Antibody mutations against a heterodisulfide reductase subunit A-like protein

Our target is a heterodisulfide reductase subunit A-like protein from Methanomicrobiales, or possibly one domain of it. Its sequence is: MEISPSPSILMEVYIDRVFCNGCGTCEEMCSMGVFQVNHRTHKAEAIRPQLCIGCFKCREFCPTQAIAPRWIMRVS

The site spans helices and loops, and we approach it with this antibody Fv: VH: QVQLVQSGAEVKKPGASVKVSCKAFGYDFTRRAIHWVRQAPGQGLEWVGWIFGGTGFTNYAQKFQGRVTMTRDTSISTAYMELSRLRSDDTAVYYCARFPKLQSSPAIWGQGTMVTVSS VL: DIQMTQSPSSVSASVGDRVTIACRASESVYILLNWYQQRPGKAPQLLIYAASNLQSGVPSRFSGSGSGTDFTLTINSLQPEDFATYYCQQDYSLPPTFGGGTKLEIK

Co-folded model of the target and the binder:
Amino acid sequence: MEISPSPSILMEVYIDRVFCNGCGTCEEMCSMGVFQVNHRTHKAEAIRPQLCIGCFKCREFCPTQAIAPRWIMRVS
Amino acid sequence: QVQLVQSGAEVKKPGASVKVSCKAFGYDFTRRAIHWVRQAPGQGLEWVGWIFGGTGFTNYAQKFQGRVTMTRDTSISTAYMELSRLRSDDTAVYYCARFPKLQSSPAIWGQGTMVTVSS
Amino acid sequence: DIQMTQSPSSVSASVGDRVTIACRASESVYILLNWYQQRPGKAPQLLIYAASNLQSGVPSRFSGSGSGTDFTLTINSLQPEDFATYYCQQDYSLPPTFGGGTKLEIK
């Protein structure tokens, strides 16, 4: 008898550091507070990805299209 | 104390332009957007647009495209909204606001600027 | 644009009453809905953000609920200072849009 682990579905927030210009639009547009611009690197970071609700407005309004939230499946 | 302070009331004739200022106190103006929202007498709230303090990036409601210009001066933490080719139905109180964010900051609204357009 | 419909447009109530105000979005806004109070001659003031989160300094008699398209603001045990106009506002999409308002009047 084999017991398979149940998958879990998580929201991952991807930021392409090559395209991100640190403008802060994602920080402002995200009402859930997922993003913050790092002052040392001048790149956005997902500091609270667990708060993402998958609305995708950060992707829609990012001027360099550097941000993509996505659902991922994780076996744990 | 965090607040937004707006310029005083304006009376304009149809066809003129108006420029309203909004000065931010008590937070880093360059980290947030200033939204502009208007309210005609006895009416509800209507979003006009926003400007990001740090970059000057703007987004305008379709209704105001071509008539509204938003700018800012980061050295004095001040946002501006200019509305051109005024008509009588532009008579309203114009508010600037910082919208709320979960985990970080409350909403803050300016006191409003009455703009009256009459011939 | 996402249309926000509030009901009722006005309500008469007495001090101590419980009042419920509804807000419906024309498409899902998830939980990204705010509630504002506006007293006559004053700027709007935030009560509730992200559907159910009470803004700091707002009395606990205010509460919000809902998700998707249907949202509710509830005021328990009305006080004299609560007679004002209430607006919902979606914070999901540009342009942000407001409900038409609900005026709460003294009976």
């Amino acid at each position: 008898m084999e017991i398979s682990p149940s998958p879990s579905i998580l929201m991952e927030v991807y930021i392409d550091r090559v395209f991100c210009n640190g403008c802060g639009t994602c920080e402002e547009m995200c009402s859930m507070g997922v993003f913050q611009v790092n002052h040392r690197t001048h790149k956005a970071e997902a500091i609270r990805p667990q708060l993402c609700i998958g609305c995708f407005k950060c992707r829609e309004f990012c001027p360099t299209q550097a941000i993509a939230p996505r659902w991922i499946m994780r076996v744990s | 104390q965090v607040q937004l302070v707006q310029s005083g009331a304006e009376v304009k004739k149809p066809g003129a332009s108006v420029k309203v200022s909004c000065k931010a106190f008590g937070y880093d103006f360059t980290r947030r957007a200033i939204h502009w929202v208007r309210q005609a007498p006895g009416q509800g709230l209507e979003w006009v647009g926003w400007i990001f303090g740090g970059t000057g990036f703007t987004n305008y409601a379709q209704k105001f495209q071509g008539r509204v210009t938003m700018t800012r001066d980061t050295s004095i933490s001040t946002a501006y909204m200019e509305l051109s080719r005024l008509r009588s139905d532009d008579t309203a109180v114009y508010y600037c606001a910082r919208f709320p964010k979960l985990q970080s900051s409350p909403a803050i609204w300016g006191q409003g600027t009455m703009v009256t357009v009459s011939s | 644009d996402i249309q926000m419909t509030q009901s009722p447009s006005s309500v008469s109530a007495s001090v101590g009453d419980r009042v419920t105000i509804a807000c419906r979005a024309s498409e899902s806004v998830y939980i990204l809905l705010n509630w504002y109070q506006q007293r006559p001659g004053k700027a709007p003031q935030l009560l509730i953000y992200a559907a159910s989160n009470l803004q700091s300094g707002v009395p606990s008699r205010f509460s919000g609920s809902g998700s998707g398209t249907d949202f509710t603001l509830t005021i328990n045990s009305l006080q004299p200072e609560d007679f004002a106009t209430y607006y919902c506002q979606q914070d999901y999409s540009l342009p942000p849009t407001f409900g038409g308002g609900t005026k709460l009047e003294i009976k």

The target's helices supply E27, E28, M29, L51, K57 and F61, and its loops add S31, M32, R48, I53 and C55. Numbering is sequential along each chain. Antibody residues are labelled VH or VL, and unlabelled residues are the target's. However plausible they seem, all the structures and binding effects here are computed rather than measured.

We begin with T to R at VH position 55, L to V at VH 102, and I to L at VL 31. The threonine rests on C23, the other two on M32. The prediction is essentially unchanged, so the starting design stays. Arginine hydrogen-bonds to the N21 backbone, valine preserves the old contacts, and the new leucine only grazes I53.

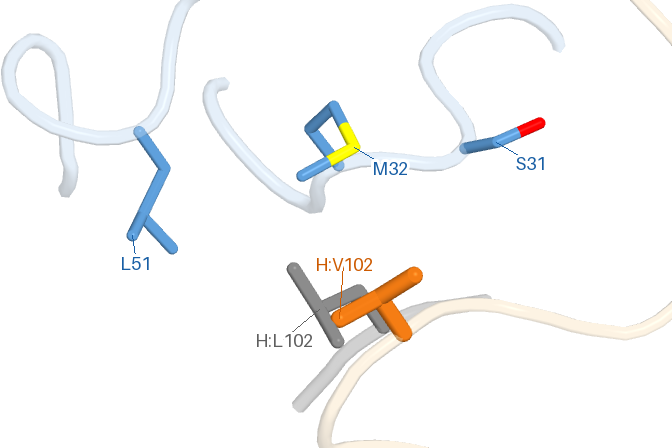
L to V at VH 102 beside S31, M32 and L51, with the old side chain gray, the new orange and target residues blue. Throughout, dashed lines are the polar contacts of just the one model drawn; some don't hold up in repeat predictions, and the text doesn't count them.

Next come Q to F at VH 103, Y to F at VL 92, and P to Y at VL 96. Glutamine touches R48 and L51, tyrosine touches C55, and proline has no steady partner. The calculation favors this mutant, and we keep all three mutations. VH F103 lies against L51, VL F92 reaches C55 and K57, and VL Y96 brushes M29. Added nonpolar contact may outweigh a lost hydrogen bond from VL D91 to S31.

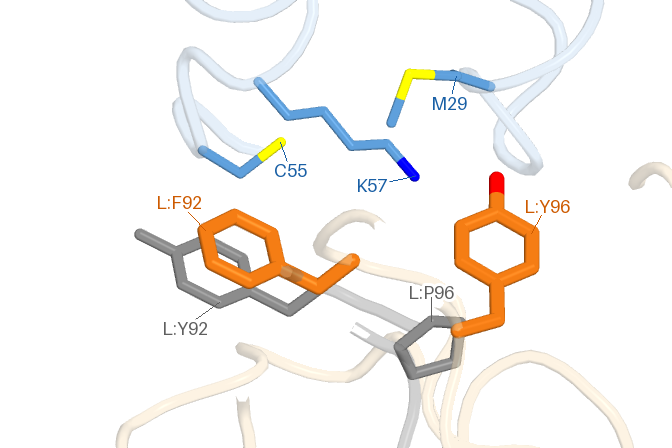
Y to F at VL 92 and P to Y at VL 96, with M29, C55 and K57.

From there, take W to V at VH 50 and Y to V at VL 30. Tryptophan covers T25, E28 and M29, while tyrosine covers I53 and C55. The mutant comes out ahead in the prediction and becomes the best design so far. VH V50 has no lasting contact and VL V30 keeps only I53, but the antibody shifts, bringing VH F52 onto T25 and VH N59 onto F61. That repositioning may explain the gain.

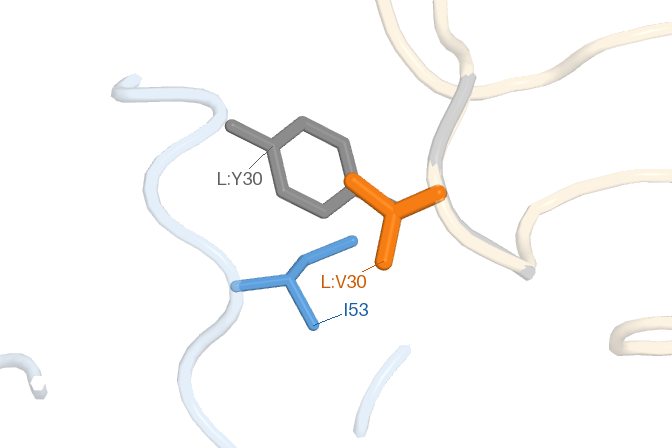
Y to V at VL 30 beside I53, with the old antibody overlaid on the new pose.

Now consider A to L at VH 33, V back to W at VH 50, and L to F at VL 94. Alanine meets E28, valine has no steady partner, and leucine touches F61. This combination is favored by the calculation and carried forward. All three new side chains reach M29, with tryptophan also on F61 and phenylalanine on K57 and F61. Together they probably bury this hydrophobic patch more fully.

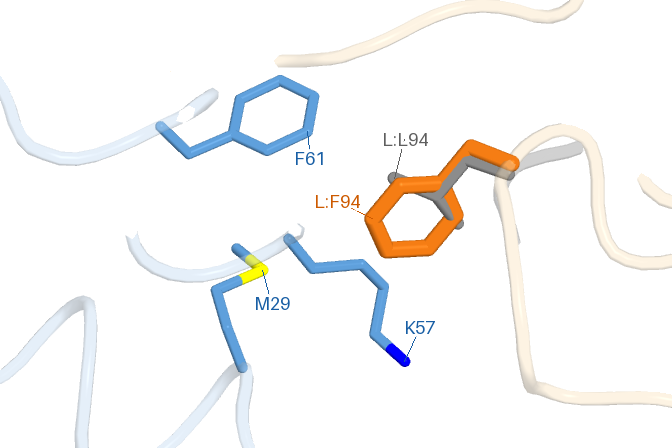
L to F at VL 94, with M29, K57 and F61.

Then we have L to S at VH 33, F to W at VH 52, and S to T at VL 93. Leucine contacts E28 and M29, phenylalanine covers G24, T25 and E28, and serine grazes K57. The mutant comes out behind in the prediction and is set aside. VH S33 and VH W52 add hydrogen bonds to E28 and T25 respectively, but the former leaves M29, and VL T93 has no steady contact. The polar bonds may not repay the lost packing.

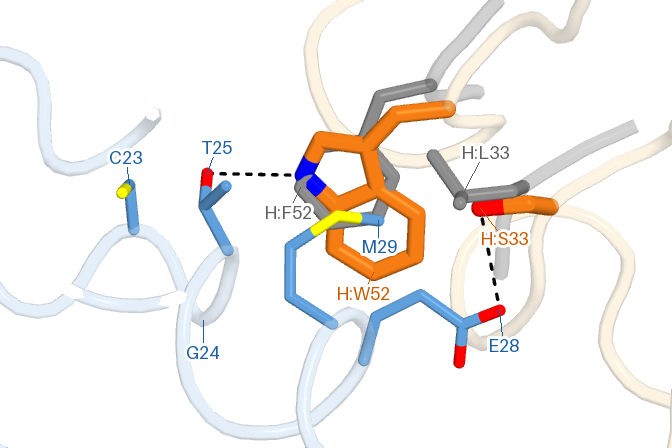
F to W at VH 52 and L to S at VH 33, with G24, T25, E28 and M29.

Another mutant carries K to R at VH 101, L to R at VH 102, and P to S at VL 95. Lysine bonds to the E27 backbone and forms a salt bridge with E28. Leucine touches M32 and shares a backbone hydrogen bond with S31, while proline has no steady contact. The calculation finds little difference, and we keep none. Both arginines preserve those interactions, probably because they offer positive charge for E28 and a hydrocarbon stem for M32.

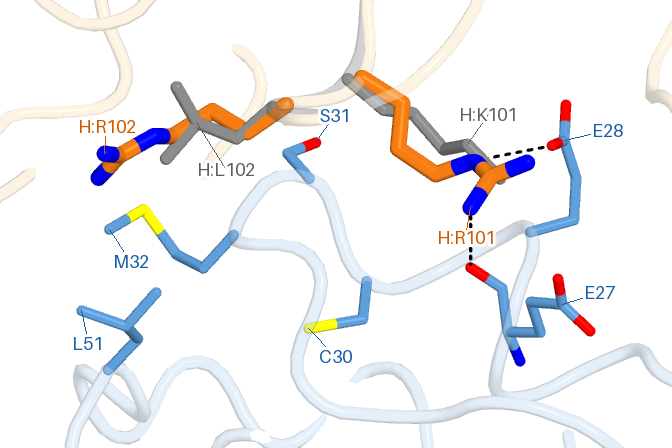
K to R at VH 101 and L to R at VH 102, with E27, E28, S31 and M32.

What about F to E at VH 103 and F to G at VL 92? The first ring sits on R48 and L51, the second on I53 and C55. The calculation strongly disfavors the pair. Glutamate finds no stable partner, even with R48 nearby, and glycine only skims C55 and K57, losing a backbone hydrogen bond to the latter. Stripping two packing surfaces is the likely cost.

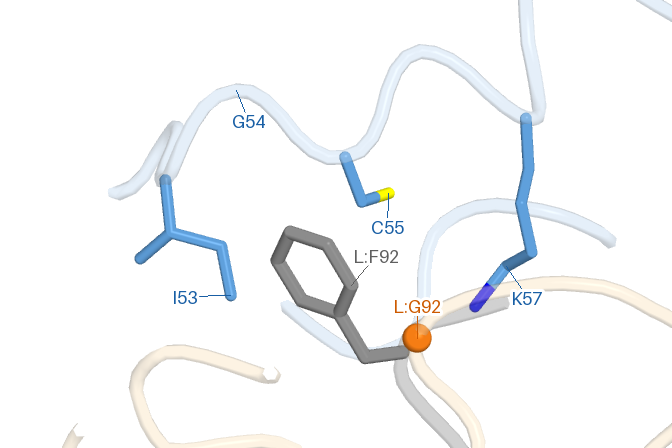
F to G at VL 92, with I53, G54, C55 and K57.

Back on the best design so far, we try L to A at VH 33 and L to E at VH 102. The first leucine touches E28 and M29, the second M32. This mutant comes out far behind in the prediction. Alanine falls short of M29, glutamate trades M32 for G33, and VH K101 loses its salt bridge. Both target methionines lose cover, which plausibly contributes.

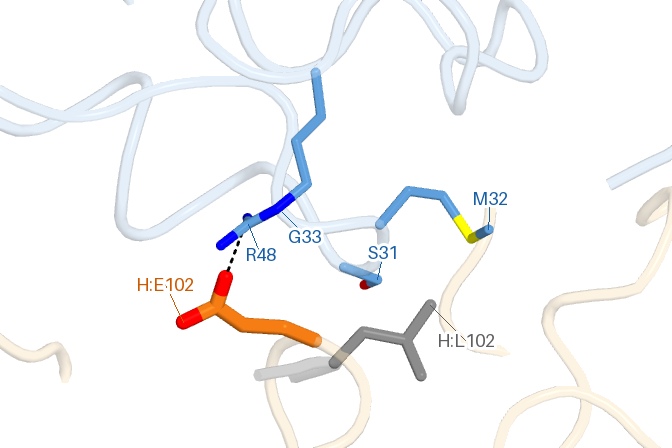
L to E at VH 102, with S31, M32, G33 and R48.

Turn to V to S at VL 30 and L to H at VL 32. Both original residues touch I53, and leucine also meets S31 and M32. The pair is heavily disfavored by the calculation. Serine hardly reaches I53, while histidine keeps M32 and I53 and hydrogen-bonds to S31. Polar groups may be a poor match for those two greasy target side chains.

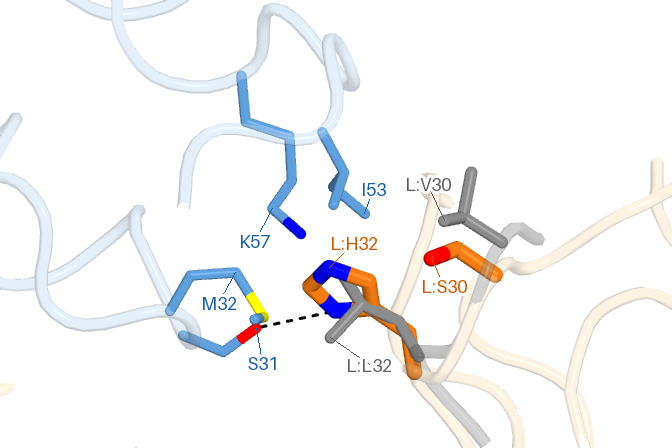
L to H at VL 32 and V to S at VL 30, with S31, M32 and I53.

Here are W to P at VH 50, L to V at VH 102, and F to L at VL 92. Tryptophan covers M29 and F61, leucine M32, and phenylalanine I53 and C55. The prediction puts this mutant behind. Proline gives up both contacts and VL L92 loses I53, whereas valine holds M32. The missing aromatic rings seem the likelier cause.

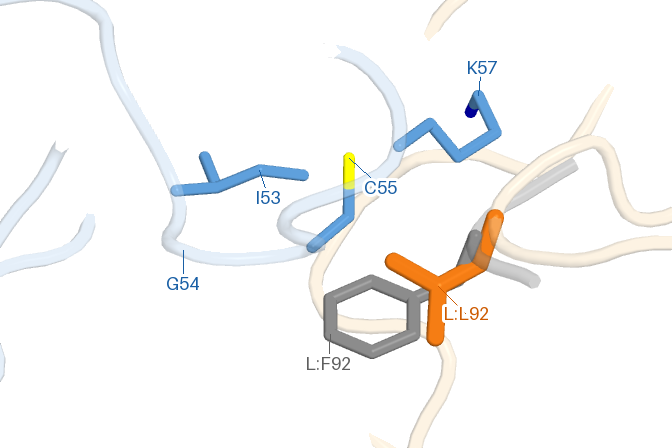
F to L at VL 92, with I53, G54, C55 and K57.

Within VH, we combine L to A at position 33, K to L at 101, and L to H at 102. Their partners include M29, E28 and M32, respectively. The mutant falls far behind in the prediction. Alanine leaves M29, VH L101 loses the E28 salt bridge and the E27 hydrogen bond, and histidine lacks the backbone bond to S31. Any of these losses could matter.

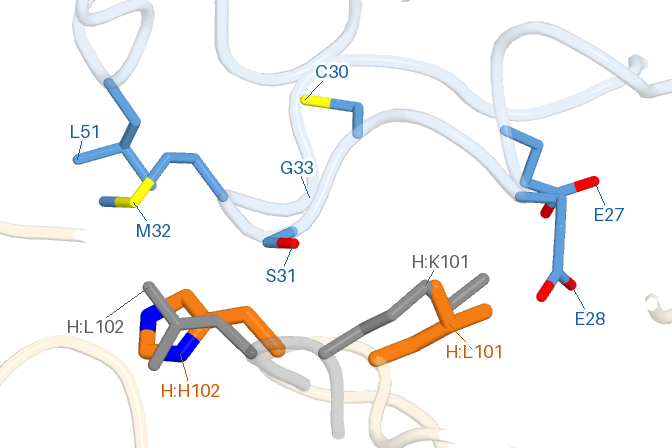
K to L at VH 101 and L to H at VH 102, with E27, E28, S31 and M32.

Now take F to T at VH 57 and L to Y at VL 32. Phenylalanine touches P63, and leucine sits among S31, M32 and I53. The calculation disfavors this mutant by a wide margin. Threonine loses P63, while tyrosine keeps leucine's contacts and adds C55. VL F92 comes off I53, which suggests crowding, though the contacts don't fully explain so large a drop.

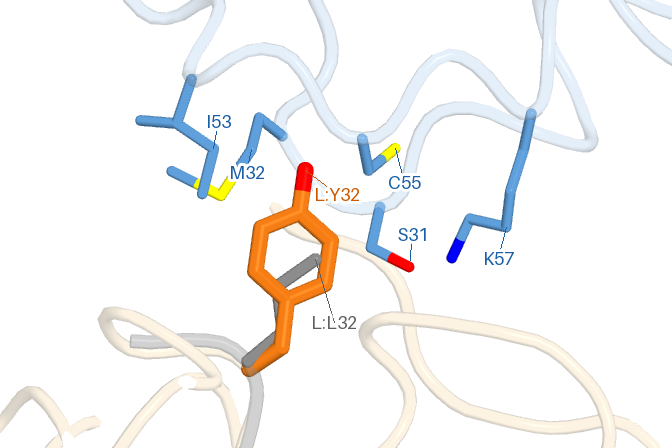
L to Y at VL 32, with S31, M32, I53 and C55.

Suppose we make F to Y at VH 103, V to Y at VL 30, and F to L at VL 94. The first residue touches R48 and L51, the second I53, and the third M29, K57 and F61. This comes out behind in the prediction. Both tyrosines retain the old partners, but VL L94 keeps only F61, and VH L33 slips off M29. Uncovering that methionine is the probable penalty.

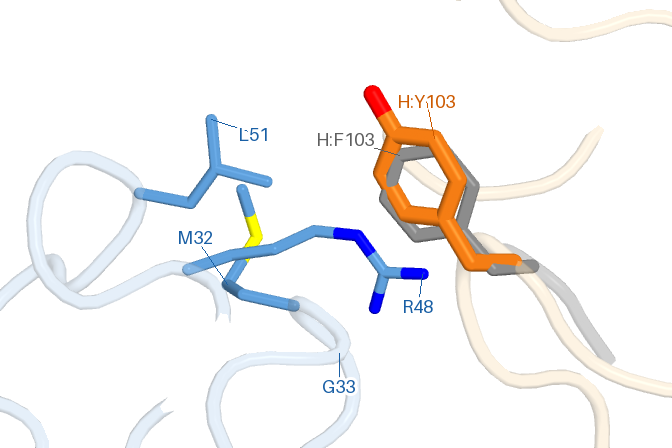
F to Y at VH 103, with M32, G33, R48 and L51.

A related mutant has L to Q at VH 102, V to F at VL 30, and again F to L at VL 94. Leucine touches M32, valine I53, and phenylalanine M29, K57 and F61. It is strongly disfavored by the calculation. VH Q102 and VL F30 keep the existing contacts, but the same M29 packing disappears. Hydrogen bonds from VH K101 to E27 and VL F92 to K57 also go, perhaps deepening the loss.

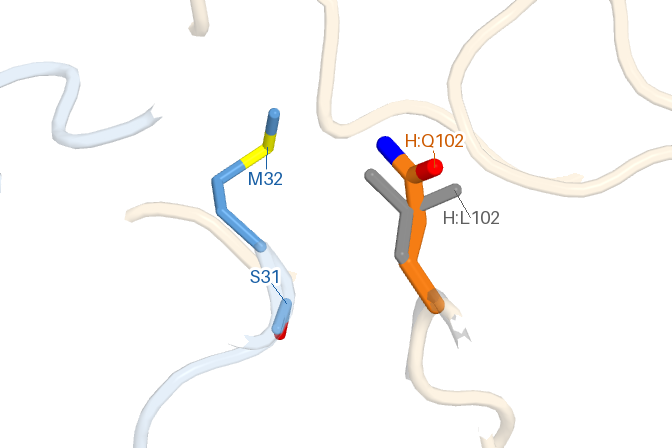
L to Q at VH 102, with S31 and M32.

Returning to VH, we try L to F at position 33, W to F at 50, and F to V at 57. Leucine meets E28 and M29, tryptophan M29 and F61, and phenylalanine P63. The prediction is about level, so the best design so far stands. Valine loses P63, but both new rings keep their predecessors' partners, suggesting that other large hydrophobic residues can serve around M29.

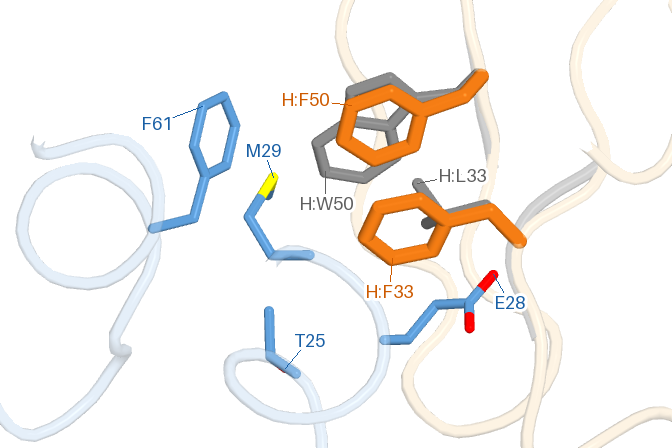
L to F at VH 33 and W to F at VH 50, with E28, M29 and F61.

Consider R to H at VH 31, P to L at VH 100, and L to W at VL 32. Arginine forms a salt bridge with E27, proline grazes S31, and leucine contacts S31, M32 and I53. The mutant comes out far behind in the prediction. The antibody cannot be placed reliably, so lost charge pairing and excess bulk remain guesses.

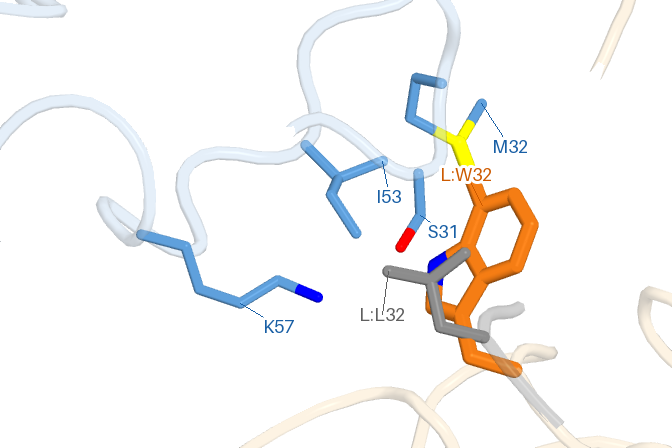
L to W at VL 32, with S31, M32, I53 and K57.

The best design overall is the fourth mutant, predicted to be far ahead of the start. It differs by VH L33 and VH F103, along with VL V30, VL F92, VL F94 and VL Y96. Its sequence is: VH: QVQLVQSGAEVKKPGASVKVSCKAFGYDFTRRLIHWVRQAPGQGLEWVGWIFGGTGFTNYAQKFQGRVTMTRDTSISTAYMELSRLRSDDTAVYYCARFPKLFSSPAIWGQGTMVTVSS VL: DIQMTQSPSSVSASVGDRVTIACRASESVVILLNWYQQRPGKAPQLLIYAASNLQSGVPSRFSGSGSGTDFTLTINSLQPEDFATYYCQQDFSFPYTFGGGTKLEIK

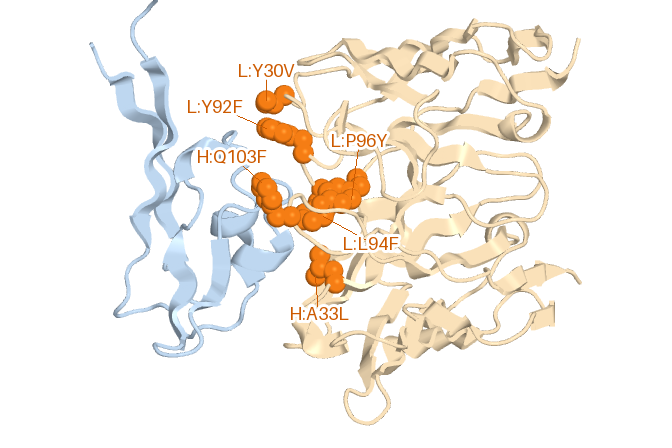
The final complex, with the target pale blue, the antibody pale orange and side chains that differ from the start as orange spheres.

So what does this target want? The predictions favor large hydrophobic side chains at VH 33, VH 50 and VL 94 around M29 and F61, with phenylalanine at VH 103 against L51 and at VL 92 against I53 and C55. They favor designs that keep positive charge at VH 31, VH 32 and VH 101, facing E27 and E28. At VH 102, leucine, valine and arginine all appear to serve, touching M32 while the backbone bonds to S31. Leucine is the safest choice at VL 32, since every mutant replacing it falls far behind.

The predictions argue against uncovering the methionines, removing the charge at VH 101, or trading nonpolar packing for polar side chains. Because the mutations always come in groups, each of these preferences remains an inference.